# Designing a minibinder against phytanoyl-CoA dioxygenase

The target was phytanoyl-CoA dioxygenase from Cyanophyceae.

Target sequence: MQNITKHQHITRASGRCQTSYCHQPNNCHLWHRDSYPKLLSGVGKTINVYIALTEVNKFNGFEFIPNAKKDRNLSVKMTDPFSGNNFFEVTEKLAENSVPVILKPGQFVMFTDELIHRSVCNTSGQVRLSLTLRVTQPSVEVLPNYNPNYQQSVLL

Starting binder sequence: MPVFNLPRAALRGEPIPPDLDEDDEDYVSDLIDWAIERFPLDPDTRAELLAIDDSDEKAVRFAAFILQSMLS

Modelled complex:
Amino acid sequence: MQNITKHQHITRASGRCQTSYCHQPNNCHLWHRDSYPKLLSGVGKTINVYIALTEVNKFNGFEFIPNAKKDRNLSVKMTDPFSGNNFFEVTEKLAENSVPVILKPGQFVMFTDELIHRSVCNTSGQVRLSLTLRVTQPSVEVLPNYNPNYQQSVLL
Amino acid sequence: MPVFNLPRAALRGEPIPPDLDEDDEDYVSDLIDWAIERFPLDPDTRAELLAIDDSDEKAVRFAAFILQSMLS
Repeated sequence: MQNITKHQHITRASGRCQTSYCHQPNNCHLWHRDSYPKLLSGVGKTINVYIALTEVNKFNGFEFIPNAKKDRNLSVKMTDPFSGNNFFEVTEKLAENSVPVILKPGQFVMFTDELIHRSVCNTSGQVRLSLTLRVTQPSVEVLPNYNPNYQQSVLL
Repeated sequence: MPVFNLPRAALRGEPIPPDLDEDDEDYVSDLIDWAIERFPLDPDTRAELLAIDDSDEKAVRFAAFILQSMLS
């Protein structure tokens, strides 16, 4: 508690370890932004930090569509009732612009909550392990029904 | 999308630990421990991270350290 007061405007980070093995489809295989109105409140930007603990490639990781911040070619396929996050269908033309994320262990990428992305079903035959942090501006709150372990505060 | 790196030496020849049972309750914690043992950490930091009991806290603290070391 006292350590937090040393750093006015502490940027919170919440996160989890992510594993991927090709057994169970989930909604993250659908195109989405990391916008979670039932889990995050307030006004501000969120930065996602995705750290590879094992190799991340086109067979086990995720892909994104660059420059797709405008929603002209997006329609909502479903909304997750827990998080409030929208999952989209994108046009074939827009999907052709997708780029896989390629990371060696110990590399990471950062992206805003506006990035259209999806996880791919892991066909590599080996587990993919990564760490994800969600770094938020101080005005963004992590709501109580989010995973309690995401309440960790870190100095950045 | 720019890619950021840790120092290259710690990443050499590290295989995925294929003998971990993904159905094991400790599977995720064991994978995080495996990664902490392999990444370029000073001994005090490694010991501190490995001593964390909660796997989600361990993961967040490990990731925060990686990010902070890259900002230096």

All structures and effects described here came from computation, and none was measured experimentally.

## Helix 3 and the loop before helix 1

The first mutant, E57T+V60H, was predicted to leave the stability of the complex about the same, so the starting design was retained. In the binder's helix 3, Glu57 had rested against target Gln152, and Val60 against target Gly15 and Gln152. The mutant could not be placed reliably on the target, leaving its contacts unknown.

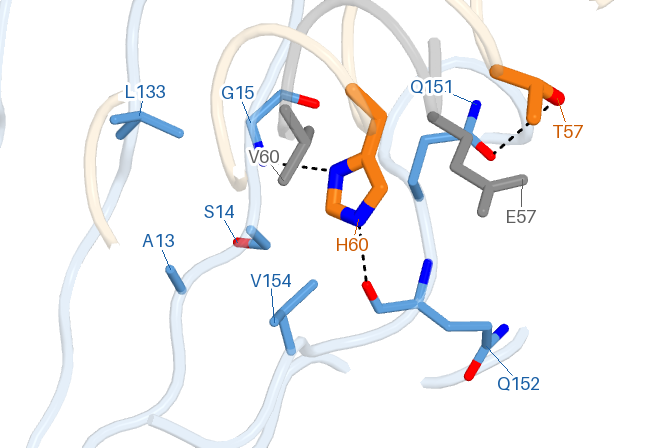
E57T+V60H near target Gly15, Gln152 and Val154, with old side chains in gray, new ones in orange and target residues in blue. Here and below, any dashes link polar atoms that lie close in one sampled model; only those that persist from model to model count as bonds in the text.

The replacement I16N was predicted to stabilize the complex and gave the best design so far. Ile16, in a binder loop, had lain against target Thr54, whereas Asn16 only grazed target Gln126. Binder Pro17 now met target Thr54 and Val127, while binder Tyr27 moved from target Val127 to Tyr21 and binder Leu11 lost target Gly106. A polar residue at position 16 may have let the neighboring proline settle onto the surface.

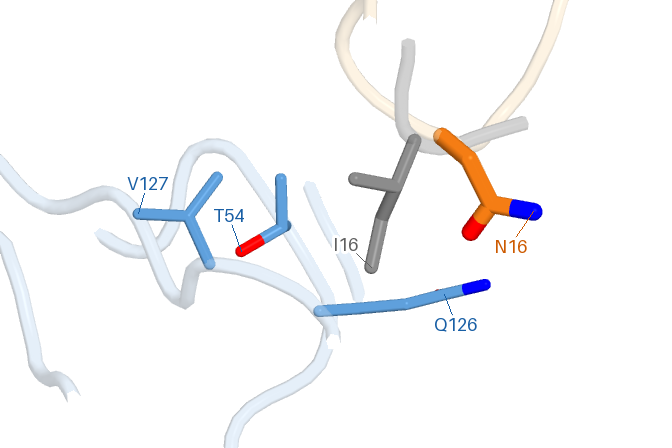
I16N beside target Thr54, Gln126 and Val127.

F39K+A63E was predicted to destabilize the complex and was discarded. Binder Phe39 had only brushed target Gly106, but Ala63 in helix 3 had sat against target Leu131 and Leu133. No dependable model of the mutant complex emerged. Burying a carboxylate between leucines would be costly, although the lysine may also have contributed.

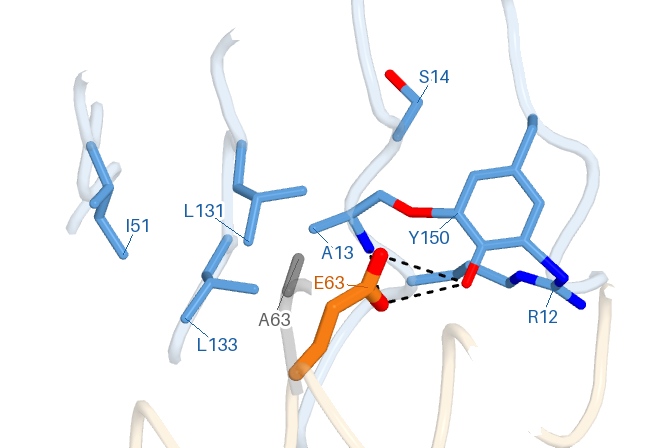
A63E with target Ile51, Leu131 and Leu133.

With E57R+V60F, the prediction was a more stable complex, and both replacements were carried forward. Binder Arg57 touched target Gln152 more lightly than the glutamate had. Binder Phe60 kept the valine's contacts with target Gln152 and Val154 and exchanged Gly15 for Ala13 and Ser153, while binder Tyr27 left target Tyr21. The broad aromatic ring plausibly covered this patch better, but its effect was not tested alone.

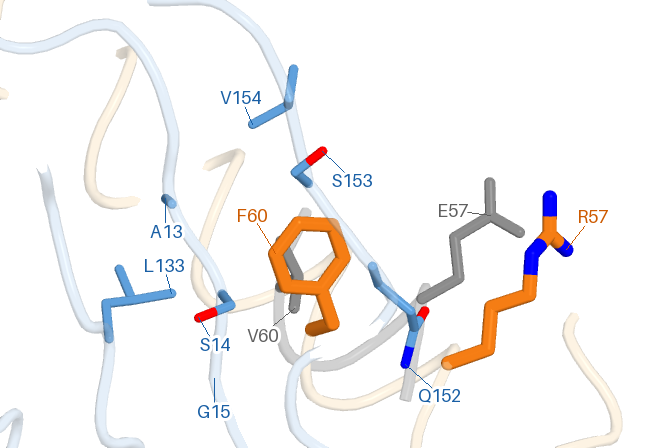
E57R+V60F near target Ala13, Gln152, Ser153 and Val154.

## Helix 1, the N-terminus and helix 3

V28E+S29R, in helix 1, was predicted to stabilize the complex and became the best design so far. Binder Val28 had leaned on target Cys17, yet Glu28 made no lasting contact with the target, and neither serine nor arginine did so at position 29. The contacts did not explain the gain.

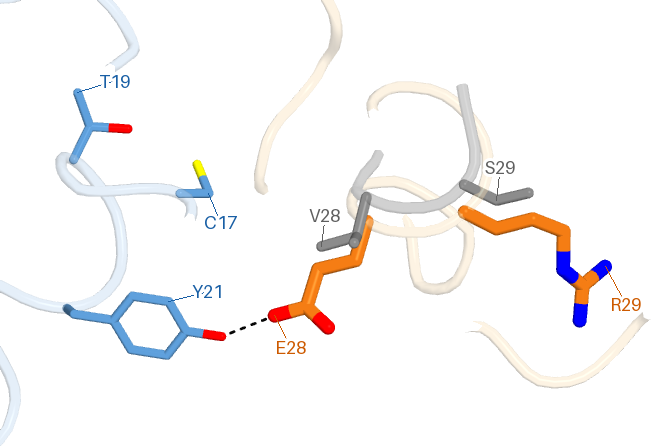
V28E+S29R with target Cys17, Thr19 and Tyr21.

P2K made no appreciable difference to predicted stability and was not adopted. Proline and lysine alike only skimmed target Phe108 and Val109, suggesting that this side chain near the binder's N-terminus contributed little. Elsewhere, binder Leu31 lost contact with target Val127.

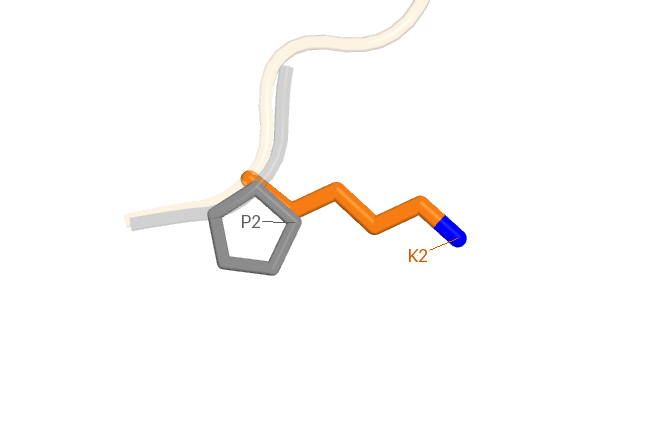
P2K, with no target residue close enough to be drawn.

The pair A59E+F60G was predicted to destabilize the complex and was set aside. Binder Ala59 had contacted target Ser14, whereas Glu59 reached Cys17. Binder Phe60 had spread over target Arg12, Ala13, Gln152, Ser153 and Val154, but glycine kept only a faint contact with Gln152. Farther along helix 3, Ala63 lost target Leu133, and Ile66 shifted from target Ile51 to Leu131. Removing the ring probably left a gap, and glycine also tends to weaken helices, though Glu59 could have shared the blame.

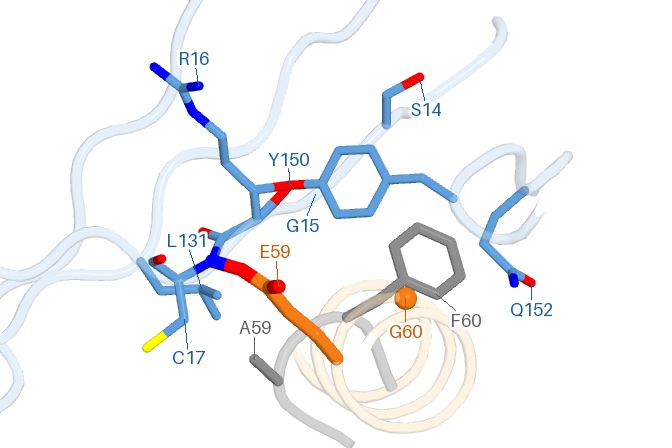
A59E+F60G near target Ser14, Cys17 and Gln152.

On its own, A35I was predicted to destabilize the complex severely, so alanine stayed. Ala35 in the binder's helix 1 had fitted against target Leu53, and the mutant's position on the target was uncertain. Both residues are hydrophobic, which made size the likely problem: a site that accepts a methyl group may have no room for a branched side chain.

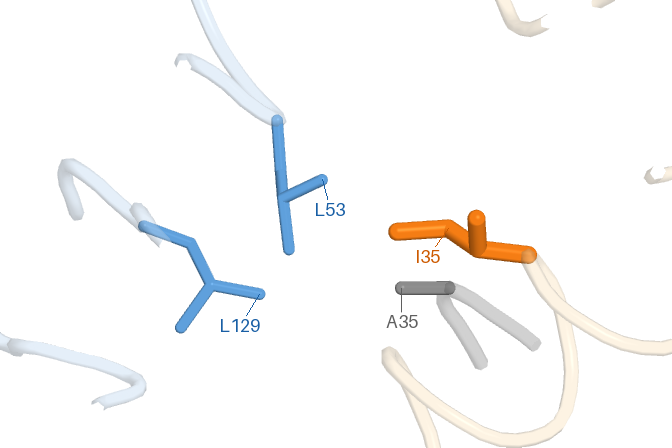
A35I beside target Leu53 and Leu129.

## Around target Phe108

The triple mutant F4Y+A64V+M70A was predicted to stabilize the complex and became the best design so far. Like the phenylalanine, binder Tyr4 formed a main-chain hydrogen bond with target Phe108 and lay against Phe108 and Met110. In helix 3, Val64 pressed on target Leu133 and Val154, which alanine had scarcely reached, and Ala70 kept the methionine's contact with target Phe108.

Binder Phe39 also gained target Leu53 and Gly106, and binder Leu67 gained target Val49, while binder Leu6 and Leu31 lost target Phe108 and Val127, respectively. Fuller hydrophobic packing at position 64 offered one explanation, but the three effects could not be separated.

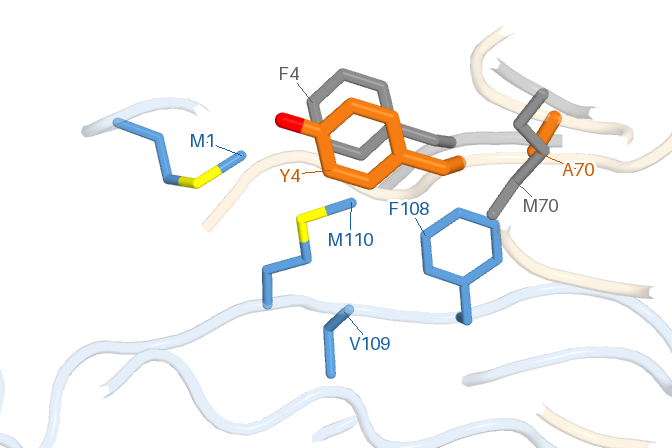
F4Y+M70A with target Phe108, Val109 and Met110.

For Y4L+F62H, strong destabilization was predicted, and the mutant was rejected. Binder Tyr4 had covered target Phe108 and Met110, and Phe62 in helix 3 had contacted target Leu53 and Leu131. The new contacts could not be modelled with confidence. Losing the flat ring at position 4, setting a more polar ring against two leucines, or both may have been responsible.

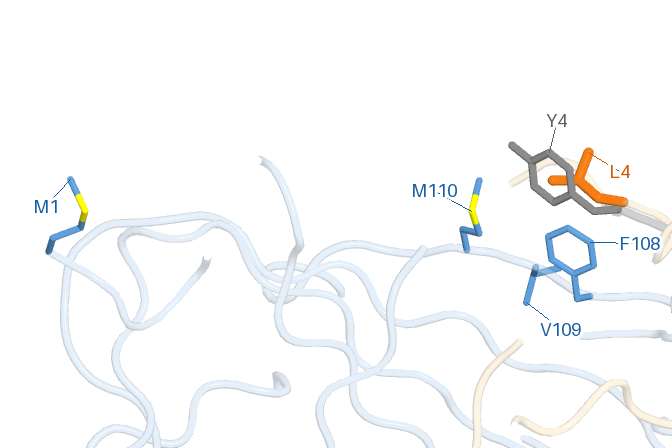
Y4L near target Phe108 and Met110.

Y4S+D56G was predicted to destabilize the complex greatly and was dropped. Binder Ser4 preserved the main-chain hydrogen bond and the contact with target Phe108 but no longer reached Met110. In helix 3, Asp56 had touched and hydrogen-bonded to target Tyr150, whereas glycine had no steady partner. The binder shifted, and its Leu11 left target Pro105. Backbone pairing was apparently insufficient to make up for the lost side chains.

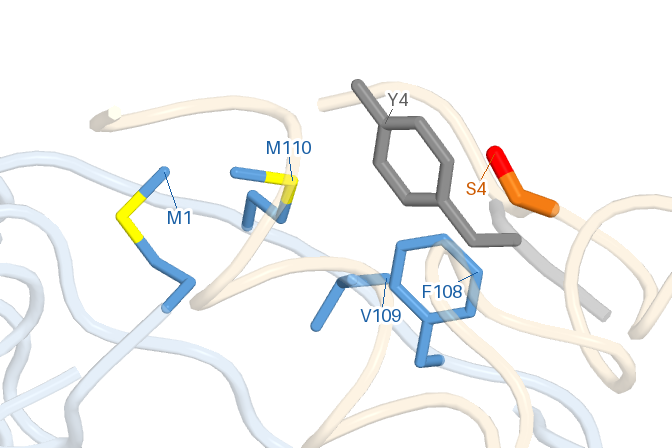
Y4S near target Phe108 and Met110.

## The target-facing sides of helices 1 and 3

W34A+R57N brought a large predicted loss of stability and was not kept. Trp34 in the binder's helix 1 had rested on target Thr54, while alanine made no persistent contact. Binder position 57 remained marginal, grazing target Asn149 and Gln152 before and only Gln152 afterward. Binder Leu11, Pro17 and Leu67 also lost target Pro105, Thr54 and Leu156, respectively. Removal of the large indole seemed the likelier cause.

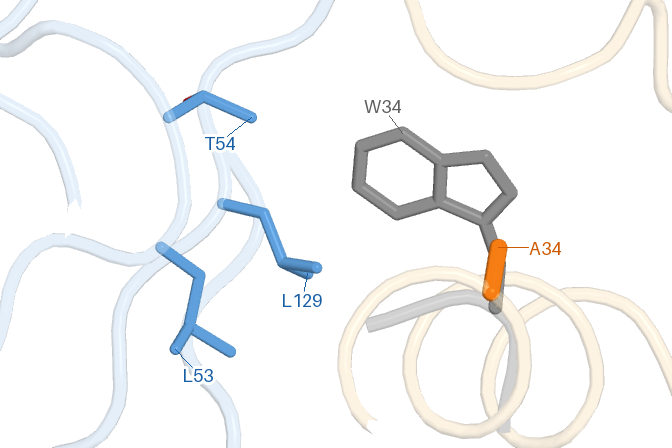
W34A with target Leu53, Thr54 and Leu129.

E22T+F39Y+D56H was predicted to be roughly neutral, leaving the best design so far unchanged. In the binder's loops, Glu22 had contacted target Tyr21, and Phe39 target Leu53 and Gly106; neither new residue held a steady contact. Binder His56 gave up target Tyr150 for contact with Asn149 and a backbone hydrogen bond to Gln152. Binder Phe60 gained target Ser153 as binder Leu67 lost target Leu156. The gains and losses may have cancelled.

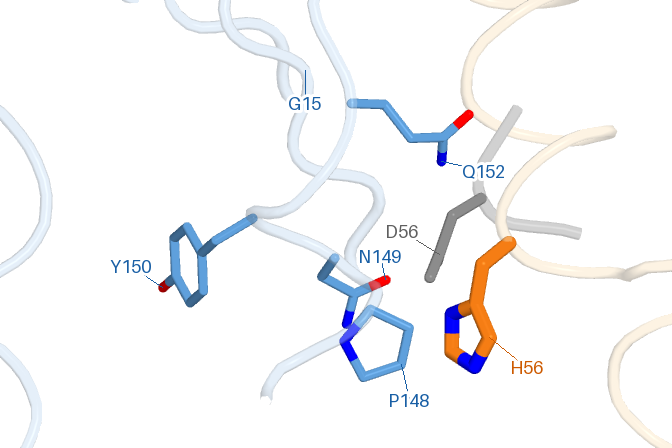
D56H beside target Asn149, Tyr150 and Gln152.

The combination L31K+V64T+Q68N was predicted to destabilize the complex sharply and was discarded. Binder Lys31 kept the leucine's contact with target Leu129 and added Cys17. Binder Thr64 only brushed target Leu133, where valine had engaged both Leu133 and Val154. Binder Asn68, a methylene shorter than glutamine, lost the hydrogen bond to the backbone of target Leu155, and binder Phe60 lost target Gln152. Added polarity at hydrophobic sites and the shorter reach could each have mattered.

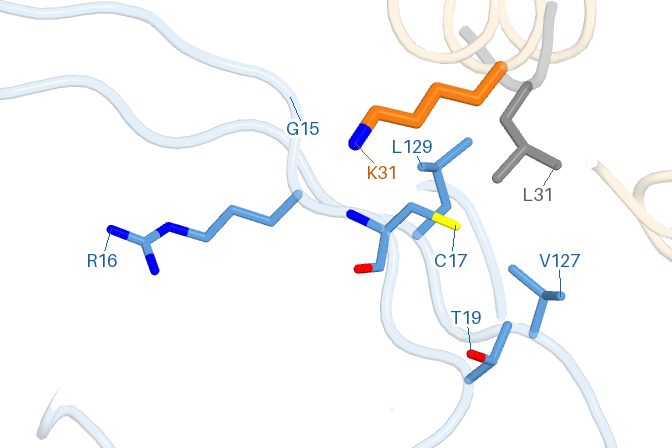
L31K near target Cys17, Val127 and Leu129.

F62N alone was predicted to destabilize the complex severely, and phenylalanine was retained. The binder's ring had lain against target Leu53 and Leu131, and no reliable placement was found for the mutant. Consistent with the earlier mutant containing F62H, this suggested that the two leucines needed a large nonpolar partner.

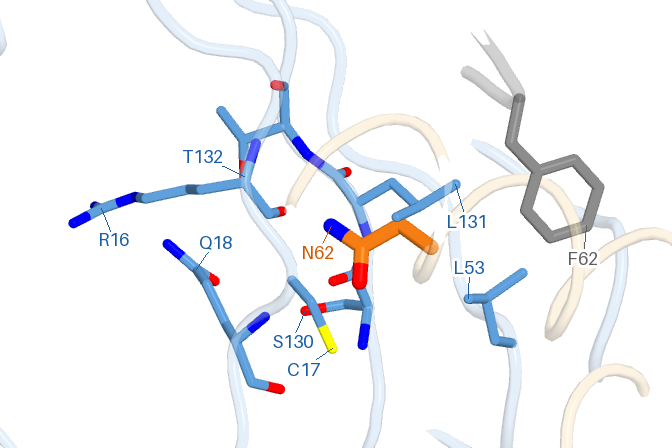
F62N laid onto the earlier design's pose, with target Cys17, Leu53 and Leu131.

For D56W+L71Y, the prediction was a less stable complex, so neither replacement was kept. Binder Trp56 contacted target Arg16, Asn149 and Tyr150 but lacked the aspartate's hydrogen bond to Tyr150. Binder Tyr71 met target Phe108 and Met110, whereas leucine had met target Ile4, and binder Leu67 lost target Leu156. Those hydrogen-bond and Leu156 losses had also occurred in the neutral mutant containing D56H, so the contacts gave no clear explanation.

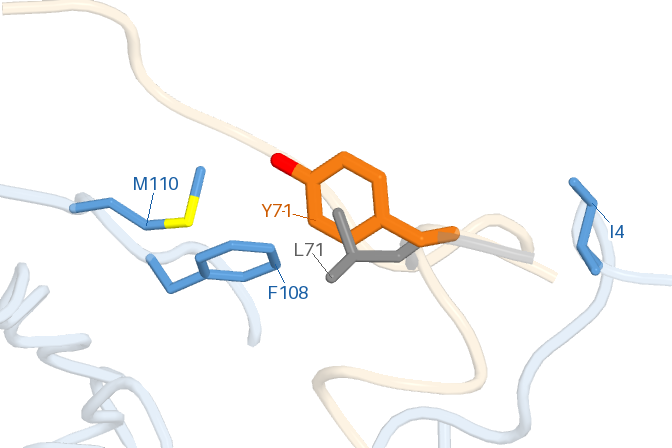
L71Y with target Ile4, Phe108 and Met110.

## The N-terminal loop

V3I+L11V was predicted to stabilize the complex, and both replacements were adopted. Binder Ile3 kept the valine's contacts with target Leu103 and Gln107, and binder Val11 kept the leucine's contact with target Pro105. Binder Asn16 now lay against target Gln126 and hydrogen-bonded to it. The small changes in hydrophobic volume may have seated the loop more favorably.

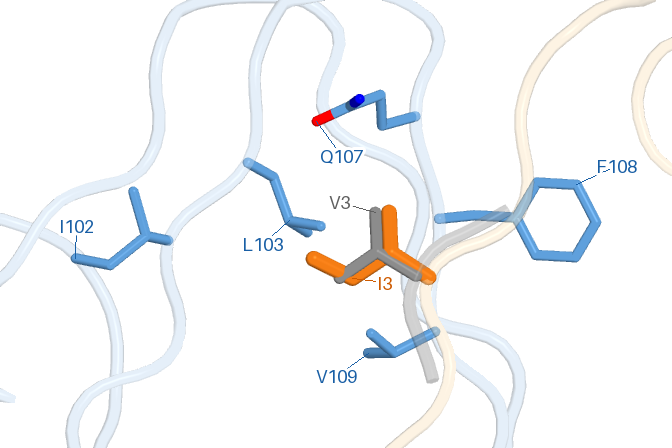
V3I beside target Leu103, Gln107 and Val109.

## The interface as a whole

The best design overall carried V3I+F4Y+L11V+I16N+V28E+S29R+E57R+V60F+A64V+M70A and was predicted to form a far more stable complex than the starting design, with a confidently modelled interface.

Final binder sequence: MPIYNLPRAAVRGEPNPPDLDEDDEDYERDLIDWAIERFPLDPDTRAELLAIDDSDRKAFRFAVFILQSALS

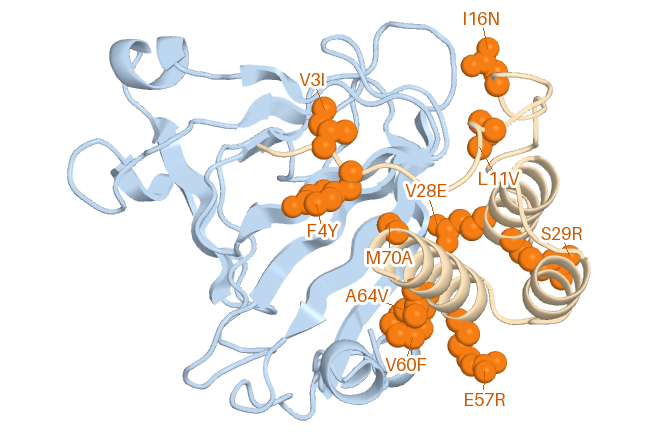
The whole final complex, with the target in pale blue, the binder in pale orange and side chains that differ from the start as orange spheres.

The predictions favored a binder whose N-terminal backbone, at positions 4 and 6, paired with target Phe108 and Gly106. This binder loop fared best with an aromatic residue at 4, aliphatic residues at 3 and 11, and asparagine at 16. In helix 1, the favored arrangement set Leu31, a bulky Trp34 and a small Ala35 against the target patch of Leu53, Thr54 and Leu129. Helix 3 did best with phenylalanines at 60 and 62, compact nonpolar residues at 63 and 64, Ile66 and Leu67 on the target's hydrophobic strands, and Gln68 reaching the backbone of target Leu155.

The clearest predicted liabilities were extra bulk at binder position 35 and a small polar residue at 62. Combined replacements also argued, less directly, against removing the binder's rings at 4, 34 and 60, adding charge or polarity at 31, 63 and 64, shortening Gln68, or placing large aromatic residues at 56 and 71 together.